Side-chain requirements of a nanobody against an Hpt domain

A largely helical surface that mixes aliphatic side chains with glycines and scattered polar groups poses a twofold chemical problem. A binder must cover the nonpolar patches closely, and it must compensate any polar group that it cuts off from water. Here the surface belongs to an Hpt domain-containing protein from Acetobacteraceae, and the binder is a nanobody (VHH).

Target sequence: MSAIDPEIAGQLATDLPRDVFRTIVQTFEVDLARLVSEMIAAVKANDLEEYRRGAHGLAGAAGAIGARDLERAARRAMDPKDQTPPVTMIRDIGSLAQAALTELSALAREG

Starting nanobody: EVQLVESGGGLVQPGGSLRLSCAASGRIIFRFAMGWYRQAPGKGRELVAGIDPSGSSIGYADSVKGRFTISRDNAKNTLYLQMNSLRPEDTAVYYCAFNPGPFSSFRVESYYYWGQGTLVTVSS

Predicted structure:
Amino acid sequence: MSAIDPEIAGQLATDLPRDVFRTIVQTFEVDLARLVSEMIAAVKANDLEEYRRGAHGLAGAAGAIGARDLERAARRAMDPKDQTPPVTMIRDIGSLAQAALTELSALAREG
Amino acid sequence: EVQLVESGGGLVQPGGSLRLSCAASGRIIFRFAMGWYRQAPGKGRELVAGIDPSGSSIGYADSVKGRFTISRDNAKNTLYLQMNSLRPEDTAVYYCAFNPGPFSSFRVESYYYWGQGTLVTVSS
Repeated sequence: MSAIDPEIAGQLATDLPRDVFRTIVQTFEVDLARLVSEMIAAVKANDLEEYRRGAHGLAGAAGAIGARDLERAARRAMDPKDQTPPVTMIRDIGSLAQAALTELSALAREG
Repeated sequence: EVQLVESGGGLVQPGGSLRLSCAASGRIIFRFAMGWYRQAPGKGRELVAGIDPSGSSIGYADSVKGRFTISRDNAKNTLYLQMNSLRPEDTAVYYCAFNPGPFSSFRVESYYYWGQGTLVTVSS
């Protein structure tokens, strides 16, 4: 039940130059914070198109690092047919993102 | 560590064509946006083309639009650059690179590379 796919986590931690892996983790952290912030602002503005654009960016970032639950949640948020309220989606995404960041940060320290 | 190996460079006359390849020894880097840098002698580096992980979003530097085509084969962990209508100003060492961030703009500072590069020389 890891937040990051174990095979991908292993490859990220061992197969890339150490500074490249650290850059990936830092980039994910920055992108996560920015995208979640933008999605929150979009919900407050009743701008569903911008909300879904933010979700699309988050799905890409999560997919790249193997955060499968986070990616699935982001893909639900970008789907106009999904009826989950955006406030609920953002809360769930925040929780999943924190779990993924915690795992990635631990892997970056172990290396 | 994953190796990035660029190949396909060489000497070609103006108007000629070359196809560059970049092979990775592992799949992990091909989860990200990929691109091609070039660096001419005594010049700064230039990102000439980028492509997102799915292949659906592609960007080119204005200097190469219409002449160069980037593509990727994720099953083979290989990135390609088809270069047509080559000009002397295309002379450079070409490097394969990846972008850990979102592919939302064509920014040089967002791409990382560590291969040896492949030299392209366009000369009469």

The structures and binding outcomes alike are a model's predictions, not measurements. Residues are numbered sequentially along each chain, without an antibody numbering scheme. Every change is made in the binder and judged against the parent sequence, meaning the best design so far.

Trial 1. In the computational screen, arginine 31 to lysine is predicted to weaken binding greatly. In CDR1 of the parent sequence, Arg31 lies against target Ile8 and Ala64 and hydrogen bonds to the backbone of target Gly63 and Ala64. The variant cannot be placed reliably. Since lysine keeps the positive charge, the reach and bonding geometry of the guanidinium group probably matter.

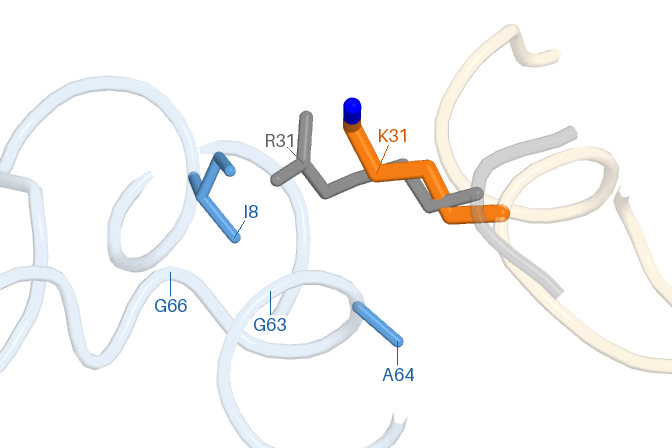
Arginine 31 to lysine, with the old side chain in gray, the new one in orange, and target Ile8, Gly63, Ala64 and Gly66 in blue. Here and below, any dashes link polar atoms that lie close in one sampled model; the description keeps to bonds found in a majority of the models.

Trial 2. With phenylalanine 32 to tyrosine applied, predicted binding is much reduced. Binder Phe32 sits among target Leu12, Ile24 and Ala64, all nonpolar. The variant has no dependable bound structure, but burying a hydroxyl without a partner would plausibly be costly.

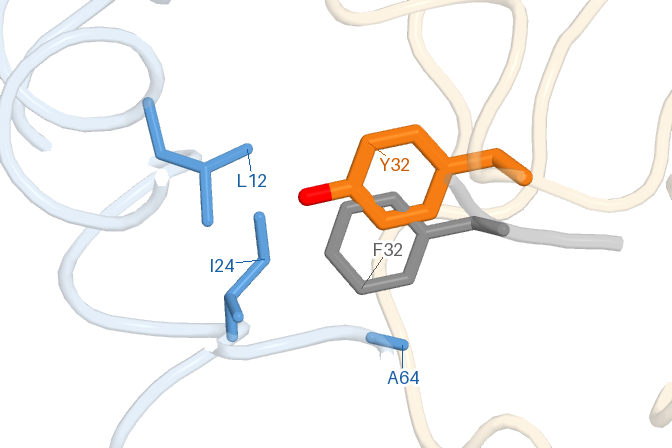
Phenylalanine 32 to tyrosine, beside target Leu12, Ile24 and Ala64.

Trial 3. Compared with the parent sequence, isoleucine 28 to leucine is predicted to bind less well. Binder Ile28 rests on target Gln11, Leu12 and Leu16, whereas the variant's placement is uncertain. The two side chains are isomers, which suggests that shape counts here as well as hydrophobicity.

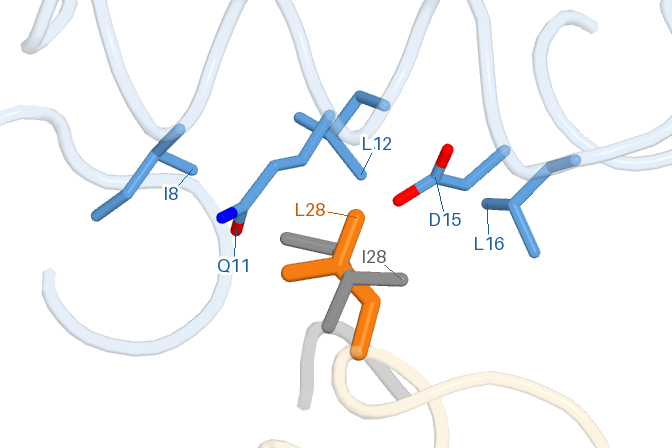
Isoleucine 28 to leucine, near target Gln11, Leu12, Asp15 and Leu16.

Trial 4. Within the binder, arginine 31 to tryptophan sharply decreases modelled affinity. No reliable complex emerges. A rigid indole with a single donor presumably cannot reproduce arginine's bonds to the backbone of target Gly63 and Ala64.

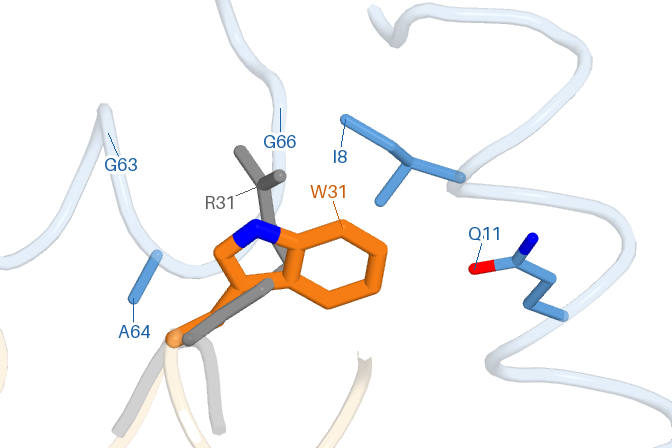
Arginine 31 to tryptophan, laid onto the earlier design's pose near target Ile8, Gly63 and Ala64.

Trial 5. In the screen, proline 102 to alanine together with serine 104 to phenylalanine is predicted to strengthen binding. In CDR3, Ala102 keeps proline's contact with target Asp31 and adds a backbone hydrogen bond to it, plausibly through the amide hydrogen that proline lacks. Binder position 104 has no lasting target contact before or after. Neither change is tested alone, so credit belongs to the pair, and both enter the parent sequence.

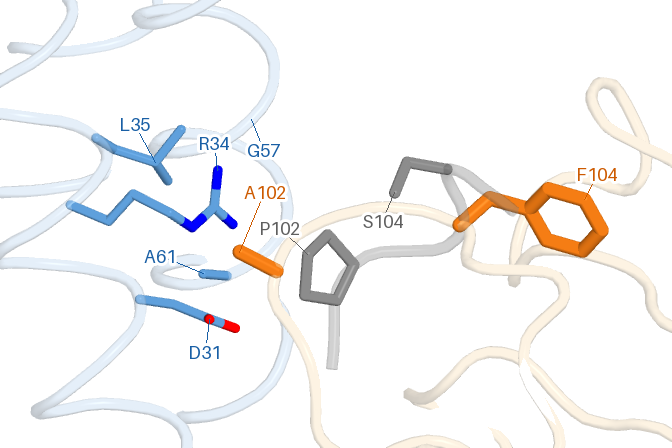
Proline 102 to alanine and serine 104 to phenylalanine, with target Asp31, Arg34, Leu35, Gly57 and Ala61.

Trial 6. With isoleucine 28 to valine and alanine 102 to leucine applied, binding is expected to fall steeply. Both positions keep their contacts, while Val28 adds target Asp15 and Leu102 adds target Leu35 and Ala61. In the binder framework, however, Glu1 and Trp114 lose target Pro17, and Val2 loses its backbone hydrogen bond with target Asp15. The pair may shift how the whole nanobody sits, outweighing the local gains.

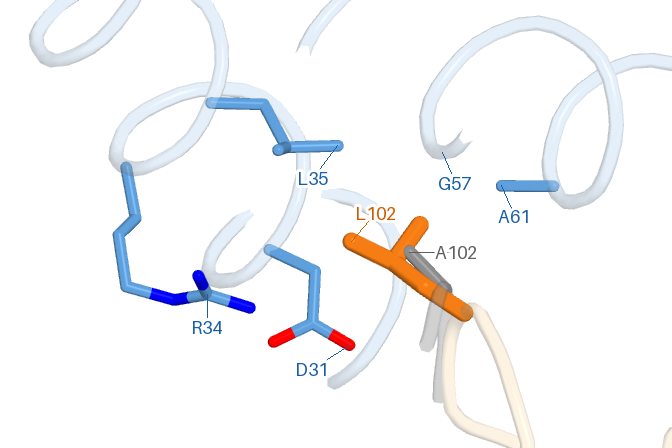
Alanine 102 to leucine, near target Asp31, Leu35 and Ala61.

Trial 7. Against the parent sequence, tyrosine 112 to aspartate gives far worse predicted binding. Binder Tyr112 touches target Thr23 in the starting design but has no persistent contact in this parent, and the variant cannot be positioned with confidence. The contacts do not explain the loss.

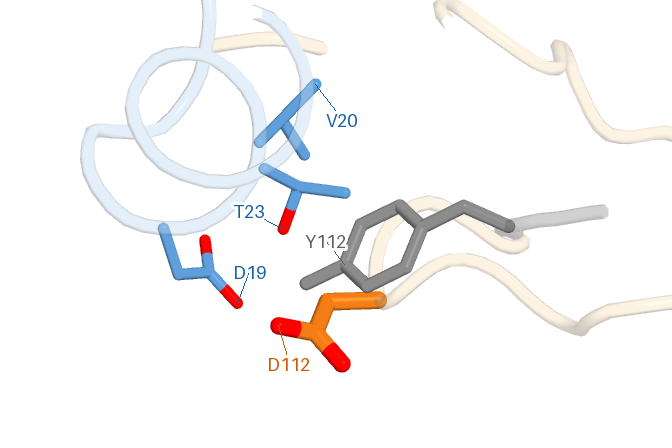
Tyrosine 112 to aspartate, laid onto the earlier design's pose near target Asp19, Val20 and Thr23.

Trial 8. Within the binder, arginine 31 to phenylalanine greatly lowers computed affinity. The bound arrangement is uncertain. A phenyl ring might cover target Ile8 and Ala64, but it has no donor for the target backbone, a likely source of the penalty.

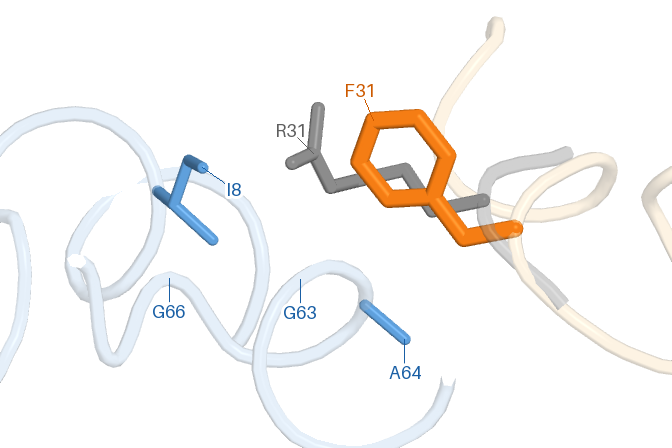
Arginine 31 to phenylalanine, beside target Ile8, Gly63, Ala64 and Gly66.

Trial 9. In the screen, proline 100 to alanine is predicted to strengthen binding. Binder Pro100 contacts target Ile24 and Thr27, whereas Ala100 contacts Thr23 and Ile24. Elsewhere in CDR3, Phe103 now meets target Asp31 and Ala61, while Phe98 leaves target Ile24 and Ala102 gives up its packing and hydrogen bond with target Asp31. Removing the proline ring may let the loop settle into a better overall fit. The change is carried forward.

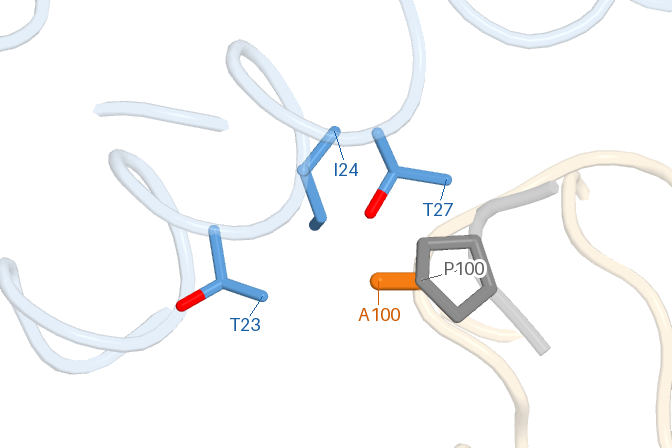
Proline 100 to alanine, beside target Thr23, Ile24 and Thr27.

Trial 10. With serine 110 to aspartate applied, predicted binding is enhanced. Neither residue at this CDR3 position makes steady contact with the target, so the contacts leave the gain unexplained. Asp110 joins the parent sequence.

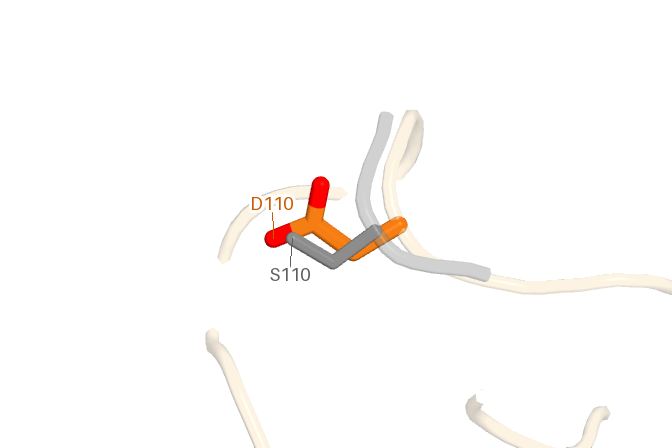
Serine 110 to aspartate, with no target residue close enough to be drawn.

Trial 11. Relative to the parent sequence, isoleucine 58 to threonine is predicted to bind about equally well. This CDR2 position engages the target in neither form, which may be why it tolerates a more polar side chain. The parent keeps Ile58.

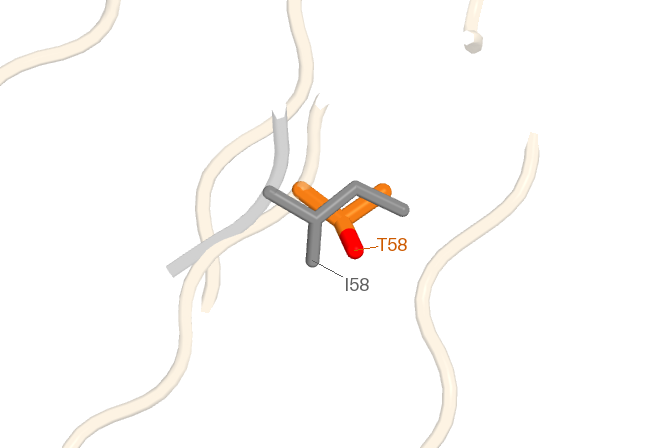
Isoleucine 58 to threonine, with no target residue near enough to show.

Trial 12. Within the binder, phenylalanine 103 to tyrosine greatly decreases predicted affinity. In the parent, Phe103 lies against target Asp31, Leu35, Gly57 and Ala61. Tyr103 hydrogen bonds to the backbone of target His56 and Gly57, and binder Val2 regains its bond with target Asp15, but the ring now packs only against Gly57. Satisfying the hydroxyl appears to draw the ring from its seat, at a cost that the new bonds do not repay.

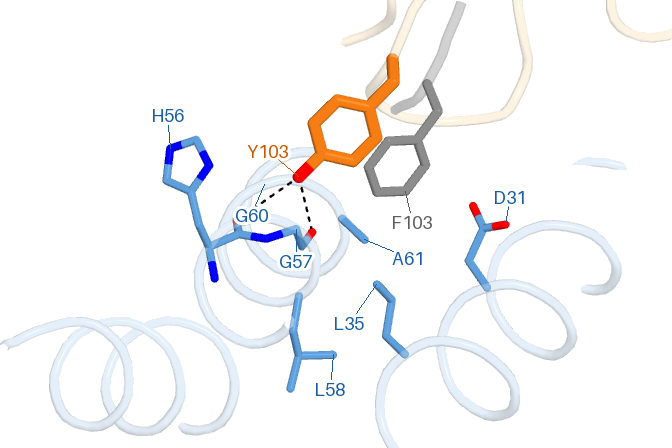
Phenylalanine 103 to tyrosine, among target Asp31, Leu35, His56, Gly57 and Ala61.

Trial 13. In the screen, tyrosine 112 to serine is predicted to weaken binding severely. In the current parent, Tyr112 covers target Val20 and hydrogen bonds to target Thr23. Serine only grazes Thr23, and binder Trp114 loses target Pro17. A hydroxyl on so short a side chain seems unable to replace either of tyrosine's interactions.

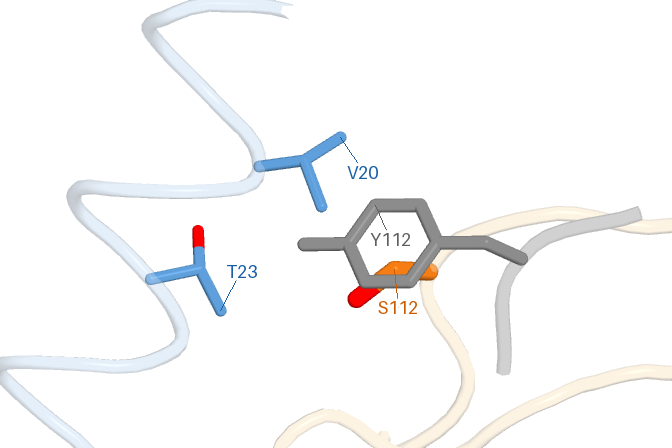
Tyrosine 112 to serine, beside target Val20 and Thr23.

Trial 14. With serine 56 to arginine applied, modelled binding is roughly maintained. Either residue in this CDR2 position merely brushes target His56, suggesting a peripheral site where added length and charge matter little. The change is not retained.

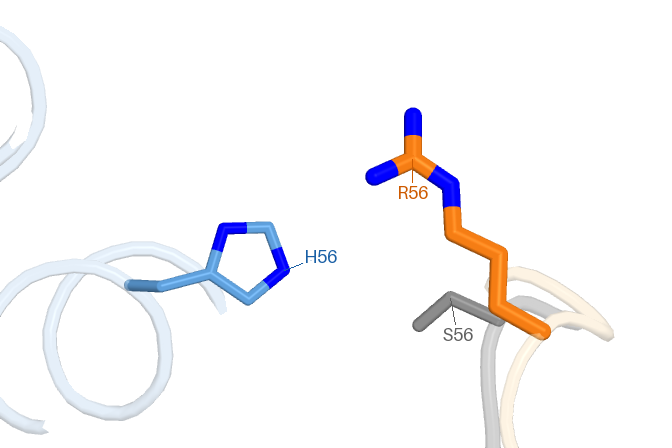
Binder serine 56 to arginine, near target His56.

Trial 15. Compared with the parent sequence, phenylalanine 103 to lysine with tyrosine 112 to methionine is predicted to bind less well. Lys103 abandons the ring's contacts and scarcely reaches target Arg34. Met112 lies against target Val20 and Thr23 without the hydrogen bond. Binder Ala102 recovers its packing and bond with target Asp31, while Ala100 loses target Thr23. Both changes remove interactions, and their costs cannot be separated.

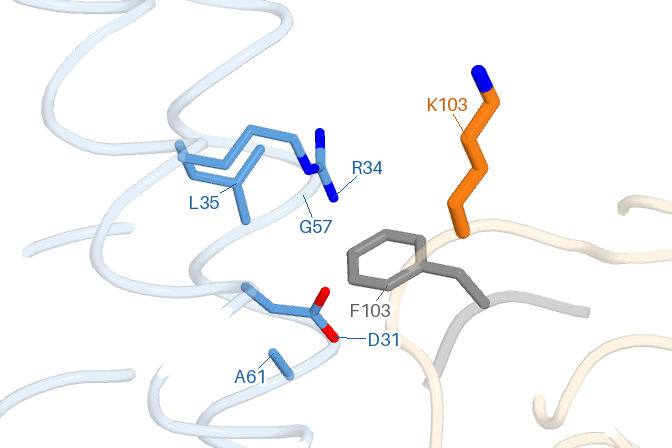
Phenylalanine 103 to lysine, with target Asp31, Arg34, Leu35, Gly57 and Ala61.

Trial 16. Within the binder, phenylalanine 103 to tryptophan sharply reduces computed affinity. The indole keeps target Asp31 and Gly57 but misses Leu35 and Ala61, and binder Tyr112 loses its bond to target Thr23. Gains between binder Val2 and target Asp15, and between binder Ala100 and target Thr27, do not compensate. Like tyrosine, tryptophan probably fits poorly in the space that phenylalanine fills.

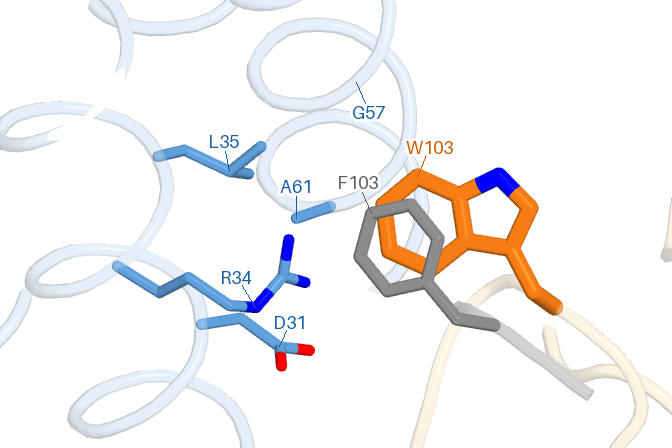
Phenylalanine 103 to tryptophan, among target Asp31, Leu35, Gly57 and Ala61.

Trial 17. In the screen, isoleucine 29 to proline with phenylalanine 103 to lysine is predicted to weaken binding greatly. Binder Ile29 only skims target Leu16, and neither new residue holds a target contact. Binder Tyr112 loses target Val20 and Thr23, and Phe98 trades target Val20 for Leu16, while the binder's N terminus gains contacts with target Asp15 and Pro17. The interface appears to shift, though neither change alone can be blamed.

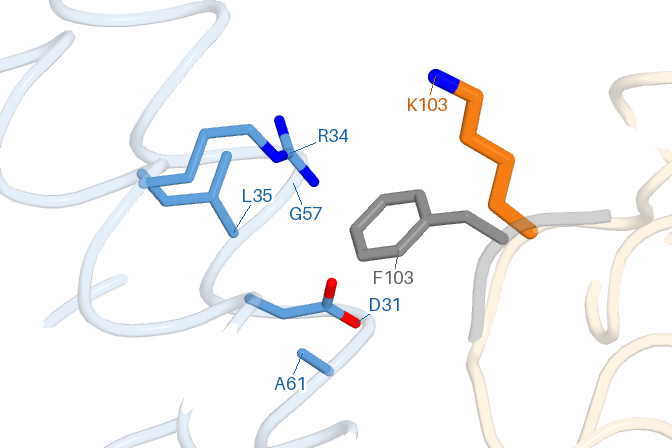
Phenylalanine 103 to lysine, near target Asp31, Arg34, Leu35, Gly57 and Ala61.

Trial 18. With tyrosine 112 to leucine applied, binding is expected to be reduced. Leucine contacts target Val20 and Thr23, but its side chain cannot hydrogen bond. Binder Trp114 loses target Pro17, while Ala100 gains target Thr27. The penalty is milder than with serine or aspartate, suggesting that nonpolar bulk supplies part of tyrosine's contribution.

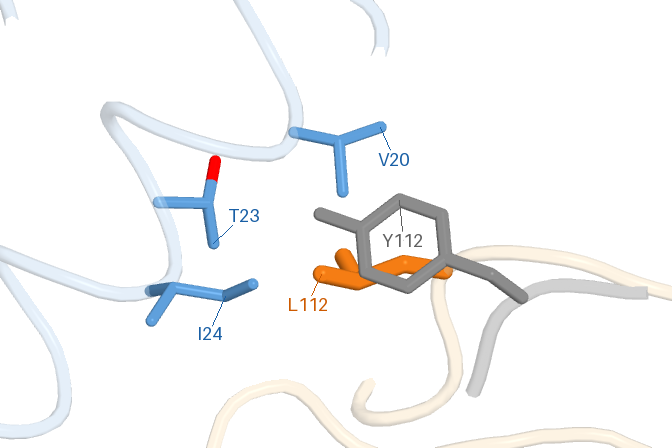
Tyrosine 112 to leucine, beside target Val20, Thr23 and Ile24.

Trial 19. Against the parent sequence, arginine 31 to tyrosine gives far worse predicted binding. Tyr31 preserves the packing against target Ile8 and Ala64 but lacks the hydrogen bonds to the backbone of target Gly63 and Ala64. This supports the inference that those bonds set arginine apart from all of its tested replacements.

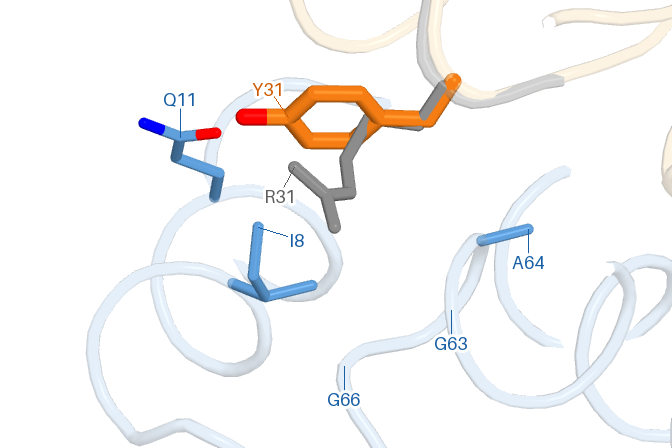
Arginine 31 to tyrosine, near target Ile8, Gln11, Gly63 and Ala64.

The best design combines proline 100 to alanine, proline 102 to alanine, serine 104 to phenylalanine and serine 110 to aspartate, all in CDR3. It is predicted to bind far better than the starting nanobody, and its interface is modelled with confidence.

Final nanobody: EVQLVESGGGLVQPGGSLRLSCAASGRIIFRFAMGWYRQAPGKGRELVAGIDPSGSSIGYADSVKGRFTISRDNAKNTLYLQMNSLRPEDTAVYYCAFNAGAFFSFRVEDYYYWGQGTLVTVSS

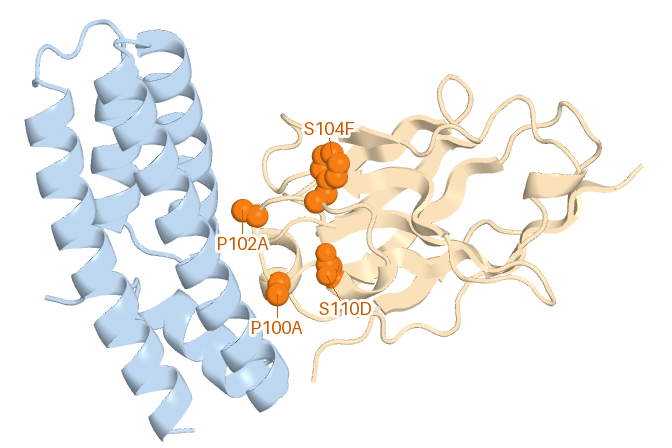
The final complex, with the target in pale blue, the binder in pale orange and the side chains that differ from the start as orange spheres.

For this target, the predictions favor closely fitted nonpolar packing with a few well-placed hydrogen bonds. In CDR1 they favor isoleucine at 28 against target Gln11, Leu12 and Leu16, arginine at 31 to bond with the backbone of target Gly63 and Ala64, and phenylalanine at 32 among target Leu12, Ile24 and Ala64. In CDR3 they favor a plain phenyl ring at 103, reaching target Leu35 and Ala61, and tyrosine at 112, which both covers target Val20 and bonds to Thr23. Binder Phe98 and Trp114, which are never varied, complete the packing around target Val20 and Pro17.

The predictions also prefer alanine to proline at binder position 100, alanine at 102 together with phenylalanine at 104, and aspartate at 110, although the last two make no steady target contact. They are indifferent to the changes tried at binder positions 56 and 58. They disfavor lysine or an aromatic ring at 31, leucine at 28, a hydroxyl on the ring at 32 or 103, a larger ring at 103, and a short polar or, less severely, aliphatic side chain at 112.